# Mutating a minibinder against a Nocardiopsis acetyltransferase

The target is an N-acetylglutamate synthase-like GNAT family acetyltransferase from Nocardiopsis.

Target sequence: MIVRNATGRDGPAITDLMIRAAPHFDTKGYPEQLLPPGMVVLVAEEEGRVVGWLEAVLDWAYTGPGAPAPPPHGYVLAVVVDPERRRRGIGCALLERYVRQAREAGTRWVFLLPEGGEGVEGRLAFFRAAGFTPLPVTDDPLPPMGRWTGADETAHRQS

Starting binder sequence: SEAIERLKRELKRKKDELSNKDPFSQDFRRKQFYVKYALKGFLNSDEAKSMPEEEAKRRAREQFDELVDGANLSPEARKKFEEMFESVINS

Backbone model:
Amino acid sequence: MIVRNATGRDGPAITDLMIRAAPHFDTKGYPEQLLPPGMVVLVAEEEGRVVGWLEAVLDWAYTGPGAPAPPPHGYVLAVVVDPERRRRGIGCALLERYVRQAREAGTRWVFLLPEGGEGVEGRLAFFRAAGFTPLPVTDDPLPPMGRWTGADETAHRQS
Amino acid sequence: SEAIERLKRELKRKKDELSNKDPFSQDFRRKQFYVKYALKGFLNSDEAKSMPEEEAKRRAREQFDELVDGANLSPEARKKFEEMFESVINS
């Protein structure tokens, strides 16, 4: 398994994966729409096939309550894995590569907003296994989840 | 029964709200993010900085309209995109 930055040539393969794995996403216009400069797009590849995809940024800001560090914050927009290859660590490998890129860029904390609805318990379990923990937001049944990018203590000593 | 049919309609409505037109769906949040990030990228670009501020705002509106008009948004979703645009332009 190889995790790498996507290129423009990956567009059709990413679209095919989204149709199989996330049919509720609007794939019309992807990859035909220009992605803004600075976005991180990763693919996981097995035997020459794209089996996973991640989309994120490194320089955003979560503006709600509970962020444990000041911006910049990394923001994971989507993680999609081929359903026939689940439980093989593909999603975790994508997230680990992204977290490493964030750390190298000086971004100390990254977050995501879990999608509710069918399958949410499985998604939350996946994100927890990938090192994400929910923010301590008392009135939100589905709070944002976050993760430090660095070694534990120095990354979150600032309050 | 009628109760069962009502429940099925409510479930279908909730599913549709989550998948395509729900402002809290991951797909909607992803699309809104794309537009916001692109607008900020343009406004901070050398191209935008090399022109009068009002020209840069006009160009940003044109880019925004092209992206949003093509997305087939509900009126409620369109309102959220317009609010986001105003926030970006006035920041």
């Amino acid at each position: 398994m190889i995790v790498r930055n996507a290129t423009g040539r990956d567009g059709p393969a990413i679209t095919d994966l989204m149709i199989r794995a996330a049919p509720h996403f609007d794939t019309k216009g992807y990859p035909e729409q220009l992605l803004p400069p600075g976005m991180v797009v990763l693919v996981a590849e097995e035997e020459g096939r794209v089996v996973g995809w991640l989309e994120a940024v490194l320089d955003w800001a979560y503006t709600g309550p509970g962020a444990p560090a000041p911006p910049p914050h990394g923001y994971v927009l989507a993680v999609v894995v081929d359903p026939e290859r689940r439980r093989r660590g593909i999603g975790c490998a994508l997230l680990e590569r992204y977290v490493r890129q964030a750390r190298e860029a000086g971004t100390r904390w990254v977050f995501l907003l879990p999608e509710g609805g069918e399958g949410v318990e499985g998604r939350l379990a996946f994100f927890r296994a990938a090192g994400f923990t929910p923010l301590p937001v008392t009135d939100d049944p589905l709070p944002p989840m976050g993760r430090w990018t660095g070694a534990d203590e120095t990354a979150h000593r600032q309050s | 029964s009628e109760a069962i049919e009502r429940l099925k309609r409510e479930l279908k409505r909730k599913k549709d709200e989550l998948s395509n037109k729900d402002p809290f769906s991951q797909d909607f949040r992803r699309k809104q993010f794309y537009v916001k990030y692109a607008l900020k990228g343009f406004l901070n670009s050398d191209e935008a900085k090399s022109m009068p501020e009002e020209e840069a705002k006009r160009r940003a509106r044109e880019q925004f309209d092209e992206l949003v008009d093509g997305a087939n948004l509900s009126p409620e979703a369109r309102k959220k995109f317009e609010e986001m645009f105003e926030s970006v332009i006035n920041s």

All structures here are models, and every effect on binding is a prediction that no experiment has tested.

## R30E

Problem: Would the R30E mutant outcompete the parent, meaning the best design so far, for the target?

Solution: No, it is predicted to lose. R30, on the binder's second helix, lies against target F25 and forms a salt bridge with target E55. The mutant cannot be placed reliably on the target. Glutamate probably turns the attraction to E55 into repulsion.

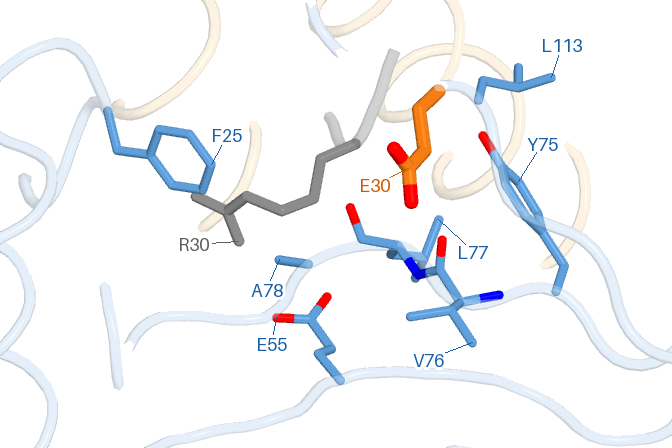
R30E overlaid on the parent's pose near target F25 and E55, with the old side chain gray, the new one orange and target residues blue. Here and below, any dashes link polar atoms that lie close in one sampled model; the description keeps to bonds found in a majority of the models.

## R30Y

Problem: Could you say whether R30Y is a favourable change for binding?

Solution: It is predicted to be unfavourable, and the binding mode becomes uncertain. A tyrosine ring could in principle rest against target F25, but it cannot replace the salt bridge to target E55. Both replacements at this position suggest that the positive charge matters.

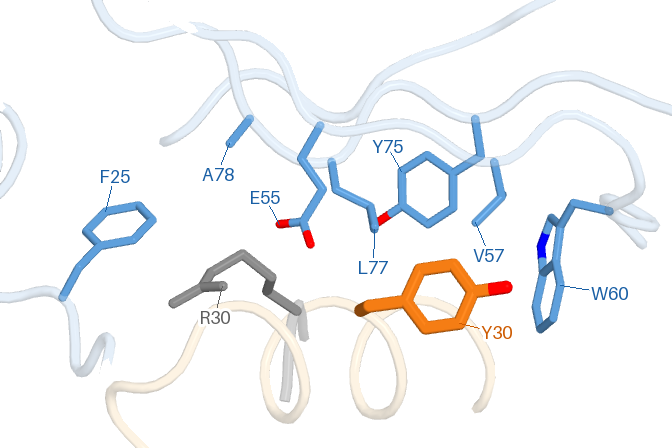
R30Y with target F25, E55 and L77.

## S19E/K36F/Y37Q/A38I

Problem: Would S19E/K36F/Y37Q/A38I strengthen the binder's grip?

Solution: No, the modelled grip weakens. In the parent, loop residue S19 grazes target H24, while on the second helix K36 meets target W60 and A38 meets target P36. Binder Y37 spans target P36, M39, V57, D59 and W60 and hydrogen-bonds to D59. The mutant has no dependable placement. Losing that broad ring is a plausible cause, though no mutation is tested alone.

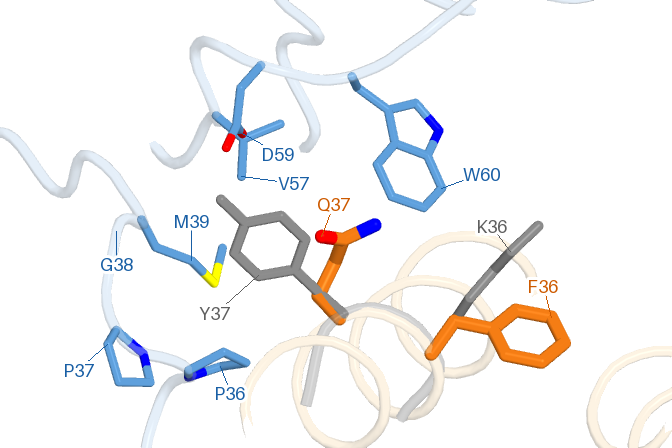
Y37Q and K36F overlaid on the parent's pose near target M39, D59 and W60.

## F33Y

Problem: Would F33Y be likely to compromise the binder's hold?

Solution: Yes, a looser hold is predicted. F33, on the binder's second helix, nestles among target V57, W60, Y75 and L77. Tyrosine adds only a hydroxyl, yet the modelled arrangement becomes doubtful. This largely hydrophobic pocket may lack the room or a hydrogen-bond partner for it.

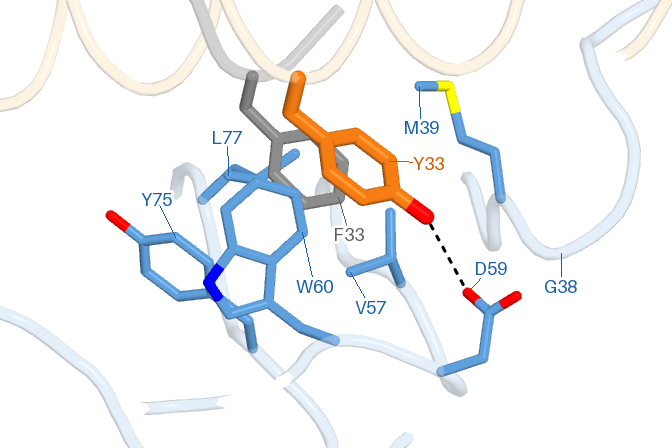
F33Y among target V57, W60, Y75 and L77.

## N20A/Y34A

Problem: Is binding gained or reduced with N20A/Y34A?

Solution: Predicted binding is reduced, with no trustworthy geometry for the complex. Binder N20 is a loop residue without lasting target contact. Binder Y34, on the second helix, touches target L35, M39 and E55 and hydrogen-bonds to E55. Alanine removes both ring and hydroxyl, making Y34A the likelier cause, although the pair is not separated.

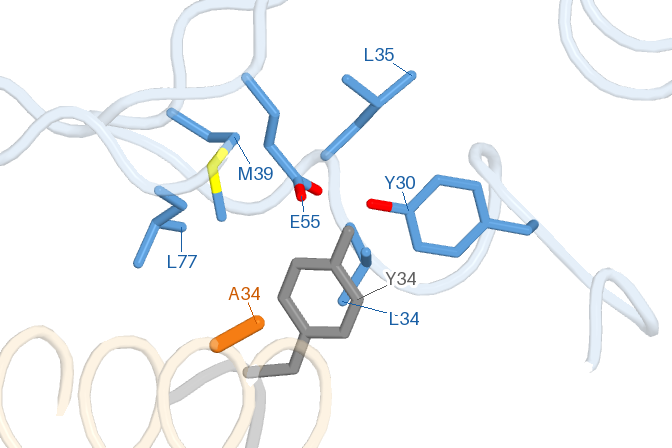
Y34A near target L35, M39 and E55.

## K40I

Problem: How would you characterise the binding outcome of K40I?

Solution: Binding is predicted to be impaired. K40, on the binder's second helix, rests against target W60, and with isoleucine there the binder's position is uncertain. A long, flexible, positive side chain may suit the tryptophan ring and nearby target D59 better than a short, branched one.

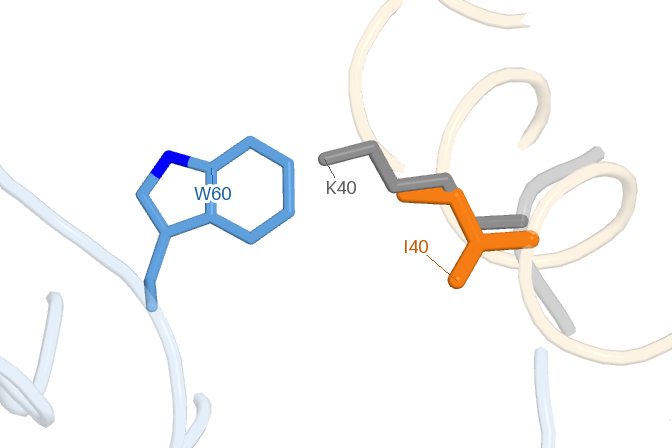
K40I overlaid on the parent's pose beside target W60.

## Q26E

Problem: Would the Q26E mutant outcompete the parent?

Solution: No, it is expected to lose, and it has no well-defined fit. Q26, on the binder's second helix, contacts target F25 and E115 and hydrogen-bonds to the backbone of target L77. Glutamate has nearly the same shape, but cannot donate a side-chain hydrogen bond and would probably repel E115.

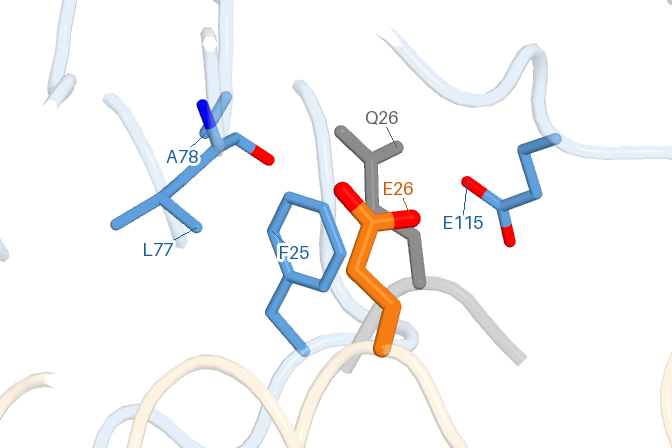
Q26E with target F25, L77 and E115.

## F33L

Problem: Is F33L a favourable change for binding?

Solution: It is predicted to be about neutral, so the parent stays. Leucine keeps the contacts with target W60, Y75 and L77 but loses V57, and the binder shifts. Binder R30 gains target W53, and binder K31 and Y34 gain target Y30. Meanwhile, binder Y34 leaves target L35 and E55, breaking its hydrogen bond. These gains and losses may roughly cancel.

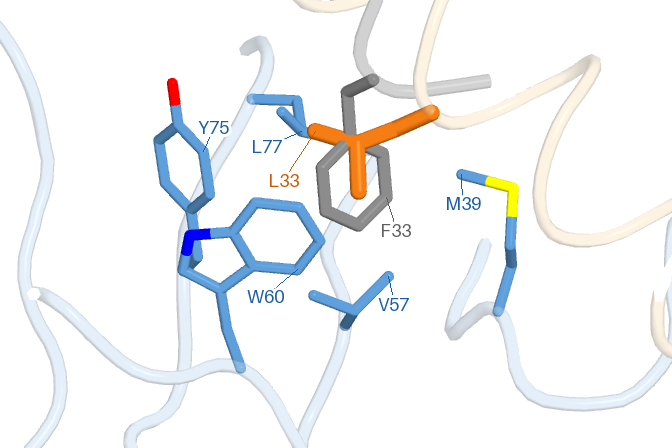
F33L near target V57, W60, Y75 and L77.

## L18I/A38E

Problem: Would L18I/A38E strengthen the binder's grip?

Solution: No, a weaker grip is predicted, and the mutant lacks a convincing placement. Binder L18, on the first helix, makes no persistent target contact, while binder A38 touches target P36. A charged glutamate may be a poor partner for proline's nonpolar ring, but L18I could also disturb the binder's own helix.

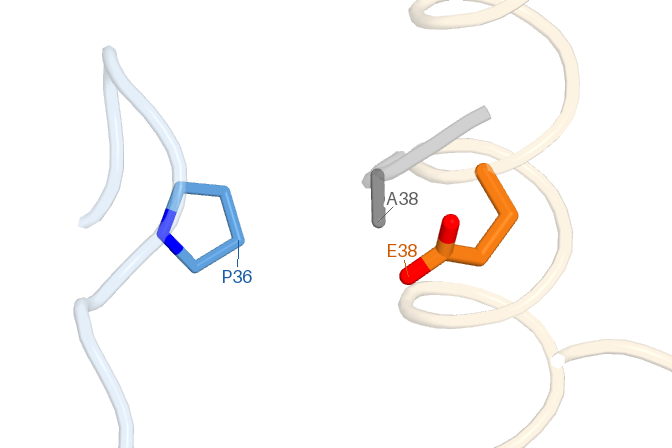
A38E beside target P36.

## K14M/A38L/K40R/S87E

Problem: Would K14M/A38L/K40R/S87E be likely to compromise the binder's hold?

Solution: Unlikely; the predicted hold tightens greatly, and this mutant becomes the parent. Binder R40 keeps the contact with target W60 and adds a hydrogen bond to the backbone of target D59. Binder L38 offers target P36 more hydrophobic surface than alanine did. On the binder's first helix, M14 brushes target L34, where lysine had no regular contact. Position 87, on the fifth helix, stays off the interface.

Binder K21 also gains a salt bridge to target D26, while binder K31 stops nestling against that residue. The changes at 38 and 40 are plausible contributors, but no single mutation can take the credit.

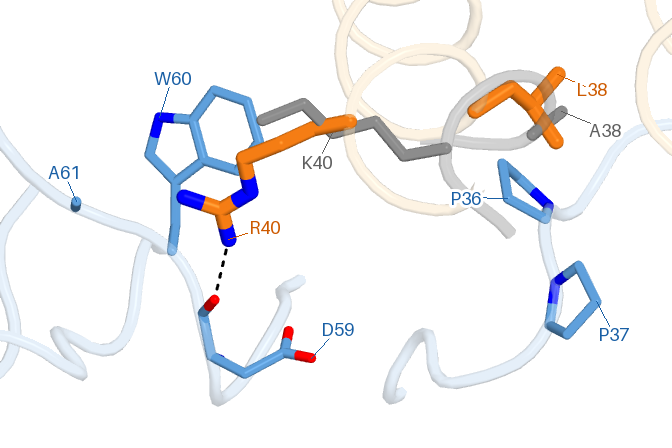
K40R and A38L near target P36, D59 and W60.

## K21N/D22G/Y34A/R40Q

Problem: Is binding gained or reduced with K21N/D22G/Y34A/R40Q?

Solution: Predicted binding is sharply reduced, and the complex is poorly defined. In the binder's loop, K21N removes the charge paired with target D26, and D22G adds flexibility at a position with no stable target contact. Y34A strips away the side chain touching target L35, P36, M39 and E55. R40Q shortens and neutralises the partner of target D59 and W60. Any of these could contribute.

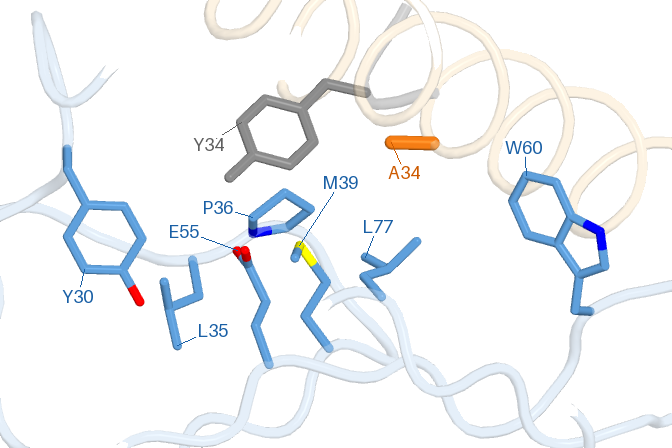
Y34A near target L35, P36, M39 and E55.

## E10N/F33Y

Problem: How would you characterise the binding outcome of E10N/F33Y?

Solution: Binding is predicted to be severely impaired, with no credible arrangement on the target. E10, on the binder's first helix, has no consistent target contact, whereas binder F33 fills the pocket of target V57, W60, Y75 and L77. F33Y already lost on its own, so its hydroxyl is the main suspect.

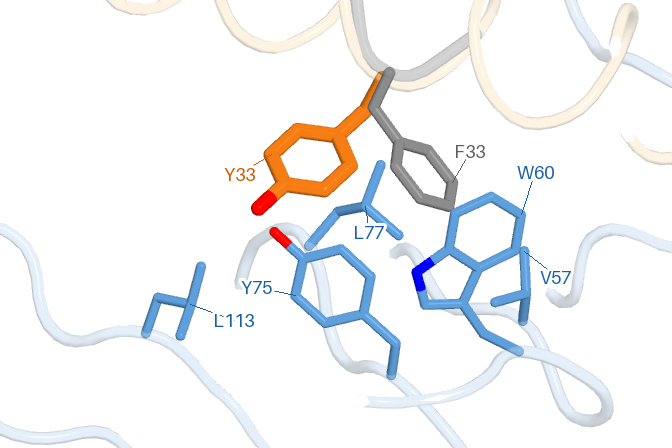
F33Y overlaid on the parent's pose among target V57, W60, Y75 and L77.

## F33L

Problem: Would the F33L mutant outcompete the current parent?

Solution: No, it is predicted to lose. Leucine retains the target neighbours of phenylalanine and adds M39, and binder Y37 gains target G38. However, binder R40 loses both target W60 and its hydrogen bond to the D59 backbone. The earlier parent, which tolerated F33L, had no such bond to lose. A mutation's cost can apparently depend on the rest of the interface.

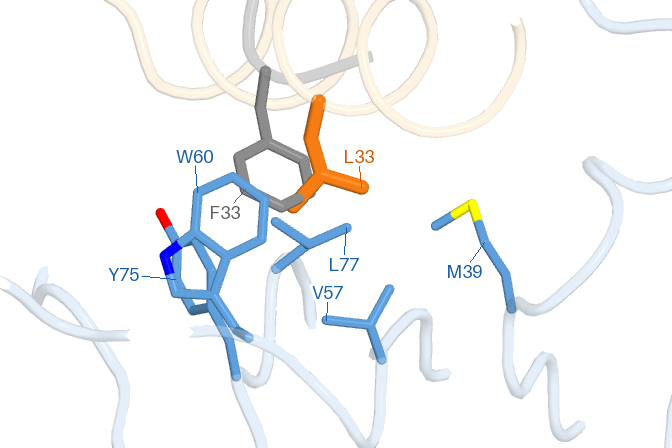
F33L with target M39, V57, W60, Y75 and L77.

## F33R

Problem: Could you say whether F33R is a favourable change for binding?

Solution: It is predicted to be strongly unfavourable, and the binder's placement becomes unreliable. Arginine would bring a charge among target V57, W60, Y75 and L77, where giving up its surrounding water is probably costly. As with tyrosine, the pocket appears to resist a polar group.

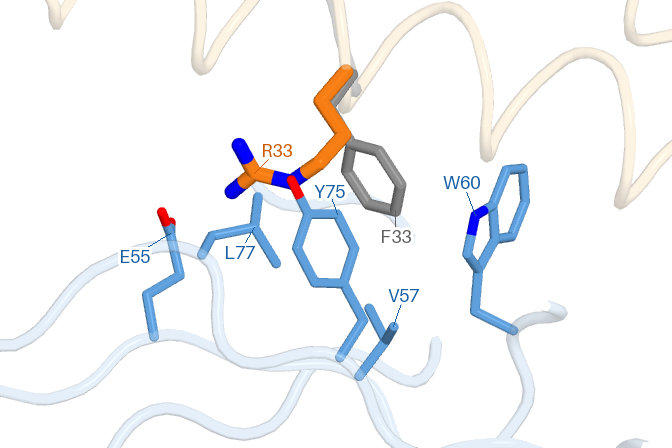
F33R overlaid on the parent's pose near target V57, W60, Y75 and L77.

## E10N

Problem: Would E10N alone strengthen the binder's grip?

Solution: Yes, predicted binding strengthens, and this mutant becomes the parent. Binder N10 just reaches target P37, and binder M14 now settles against target L34. Removing the charge may let the first helix sit more snugly, though these small contacts are only a partial explanation. The result also points to F33Y as the harmful part of E10N/F33Y.

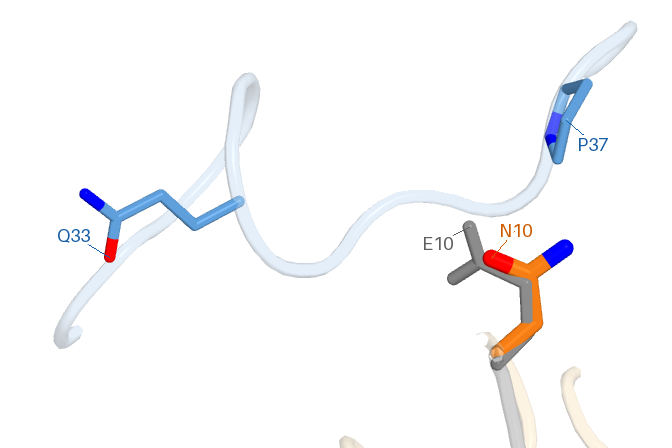
E10N near target Q33 and P37.

## K31M/F33L/Y34E/Y37L

Problem: Would K31M/F33L/Y34E/Y37L be likely to compromise the binder's hold?

Solution: Yes, the predicted hold is much weaker, and no clear binding mode emerges. In the parent, K31 hydrogen-bonds to the backbone of target D26, F33 fills the hydrophobic pocket, and Y34 and Y37 hydrogen-bond to target E55 and D59, respectively. The mutant discards all these rings and hydroxyls and would put a negative charge near E55. The individual costs cannot be separated.

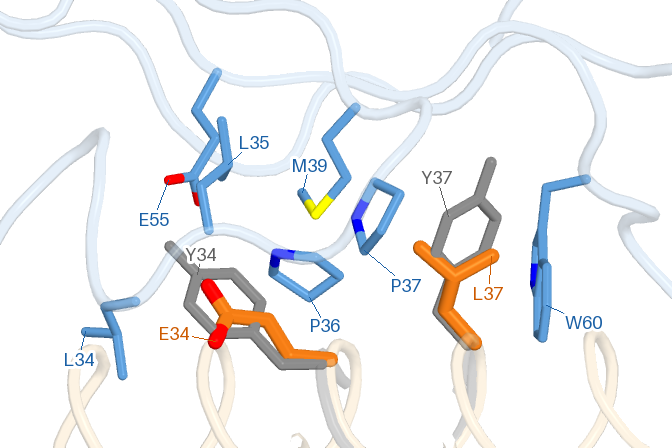
Y37L and Y34E overlaid on the parent's pose near target P36, M39, E55 and W60.

## R9E/E17S

Problem: Is binding gained or reduced with R9E/E17S?

Solution: Binding is predicted to improve, and both first-helix mutations are kept. Binder E17 lies against target L34 and close to the like charge of target D26. The small, neutral serine only skims them, which probably relieves repulsion. Binder position 9 has no sustained target contact before or after, but a contribution from R9E cannot be excluded.

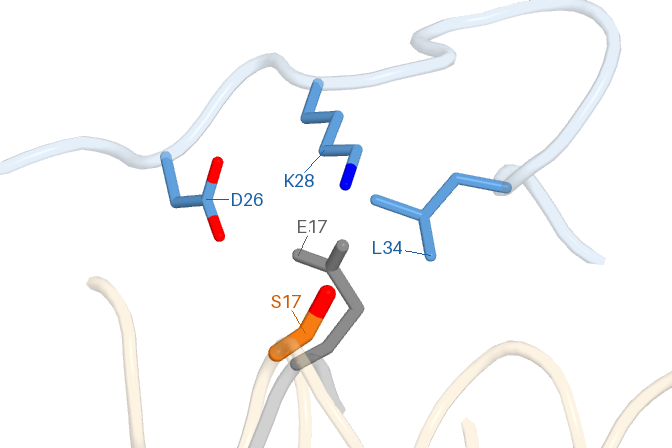
E17S near target D26 and L34.

## The final design

The best design carries R9E/E10N/K14M/E17S/A38L/K40R/S87E. It is predicted to bind far better than the starting binder, through an interface modelled with confidence.

Final binder sequence: SEAIERLKENLKRMKDSLSNKDPFSQDFRRKQFYVKYLLRGFLNSDEAKSMPEEEAKRRAREQFDELVDGANLSPEARKKFEEMFEEVINS

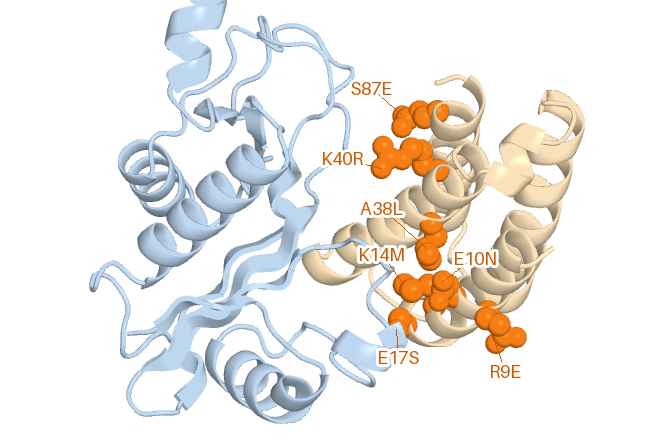
The final complex, with the target pale blue, the binder pale orange and the side chains that differ from the start as orange spheres.

## What this target wants from a binder

The binder's second helix carries the interface. The predictions favour phenylalanine at 33 for the pocket of target V57, W60, Y75 and L77, and tyrosines at 34 and 37, which cover hydrophobic surface and hydrogen-bond to target E55 and D59. The case for these tyrosines comes from contacts and combined mutations.

They also favour positive partners for the target's acidic residues. In the final model, binder R30 pairs with target E55, binder R29 with target E115, and binder R40 with target D59 while leaning on W60. Neutral binder Q26 suits target F25 and E115. At the edges, the best design sets hydrophobic L38 and M14 against target P36 and L34, respectively, and has small, neutral side chains at 10 and 17.

The predictions argue against negative charges at binder positions 26 and 30, and probably 17, and against trading R30 for tyrosine or the long, positive side chain at 40 for isoleucine. Position 33 disfavours hydroxyls and charges, and even leucine there is neutral at best.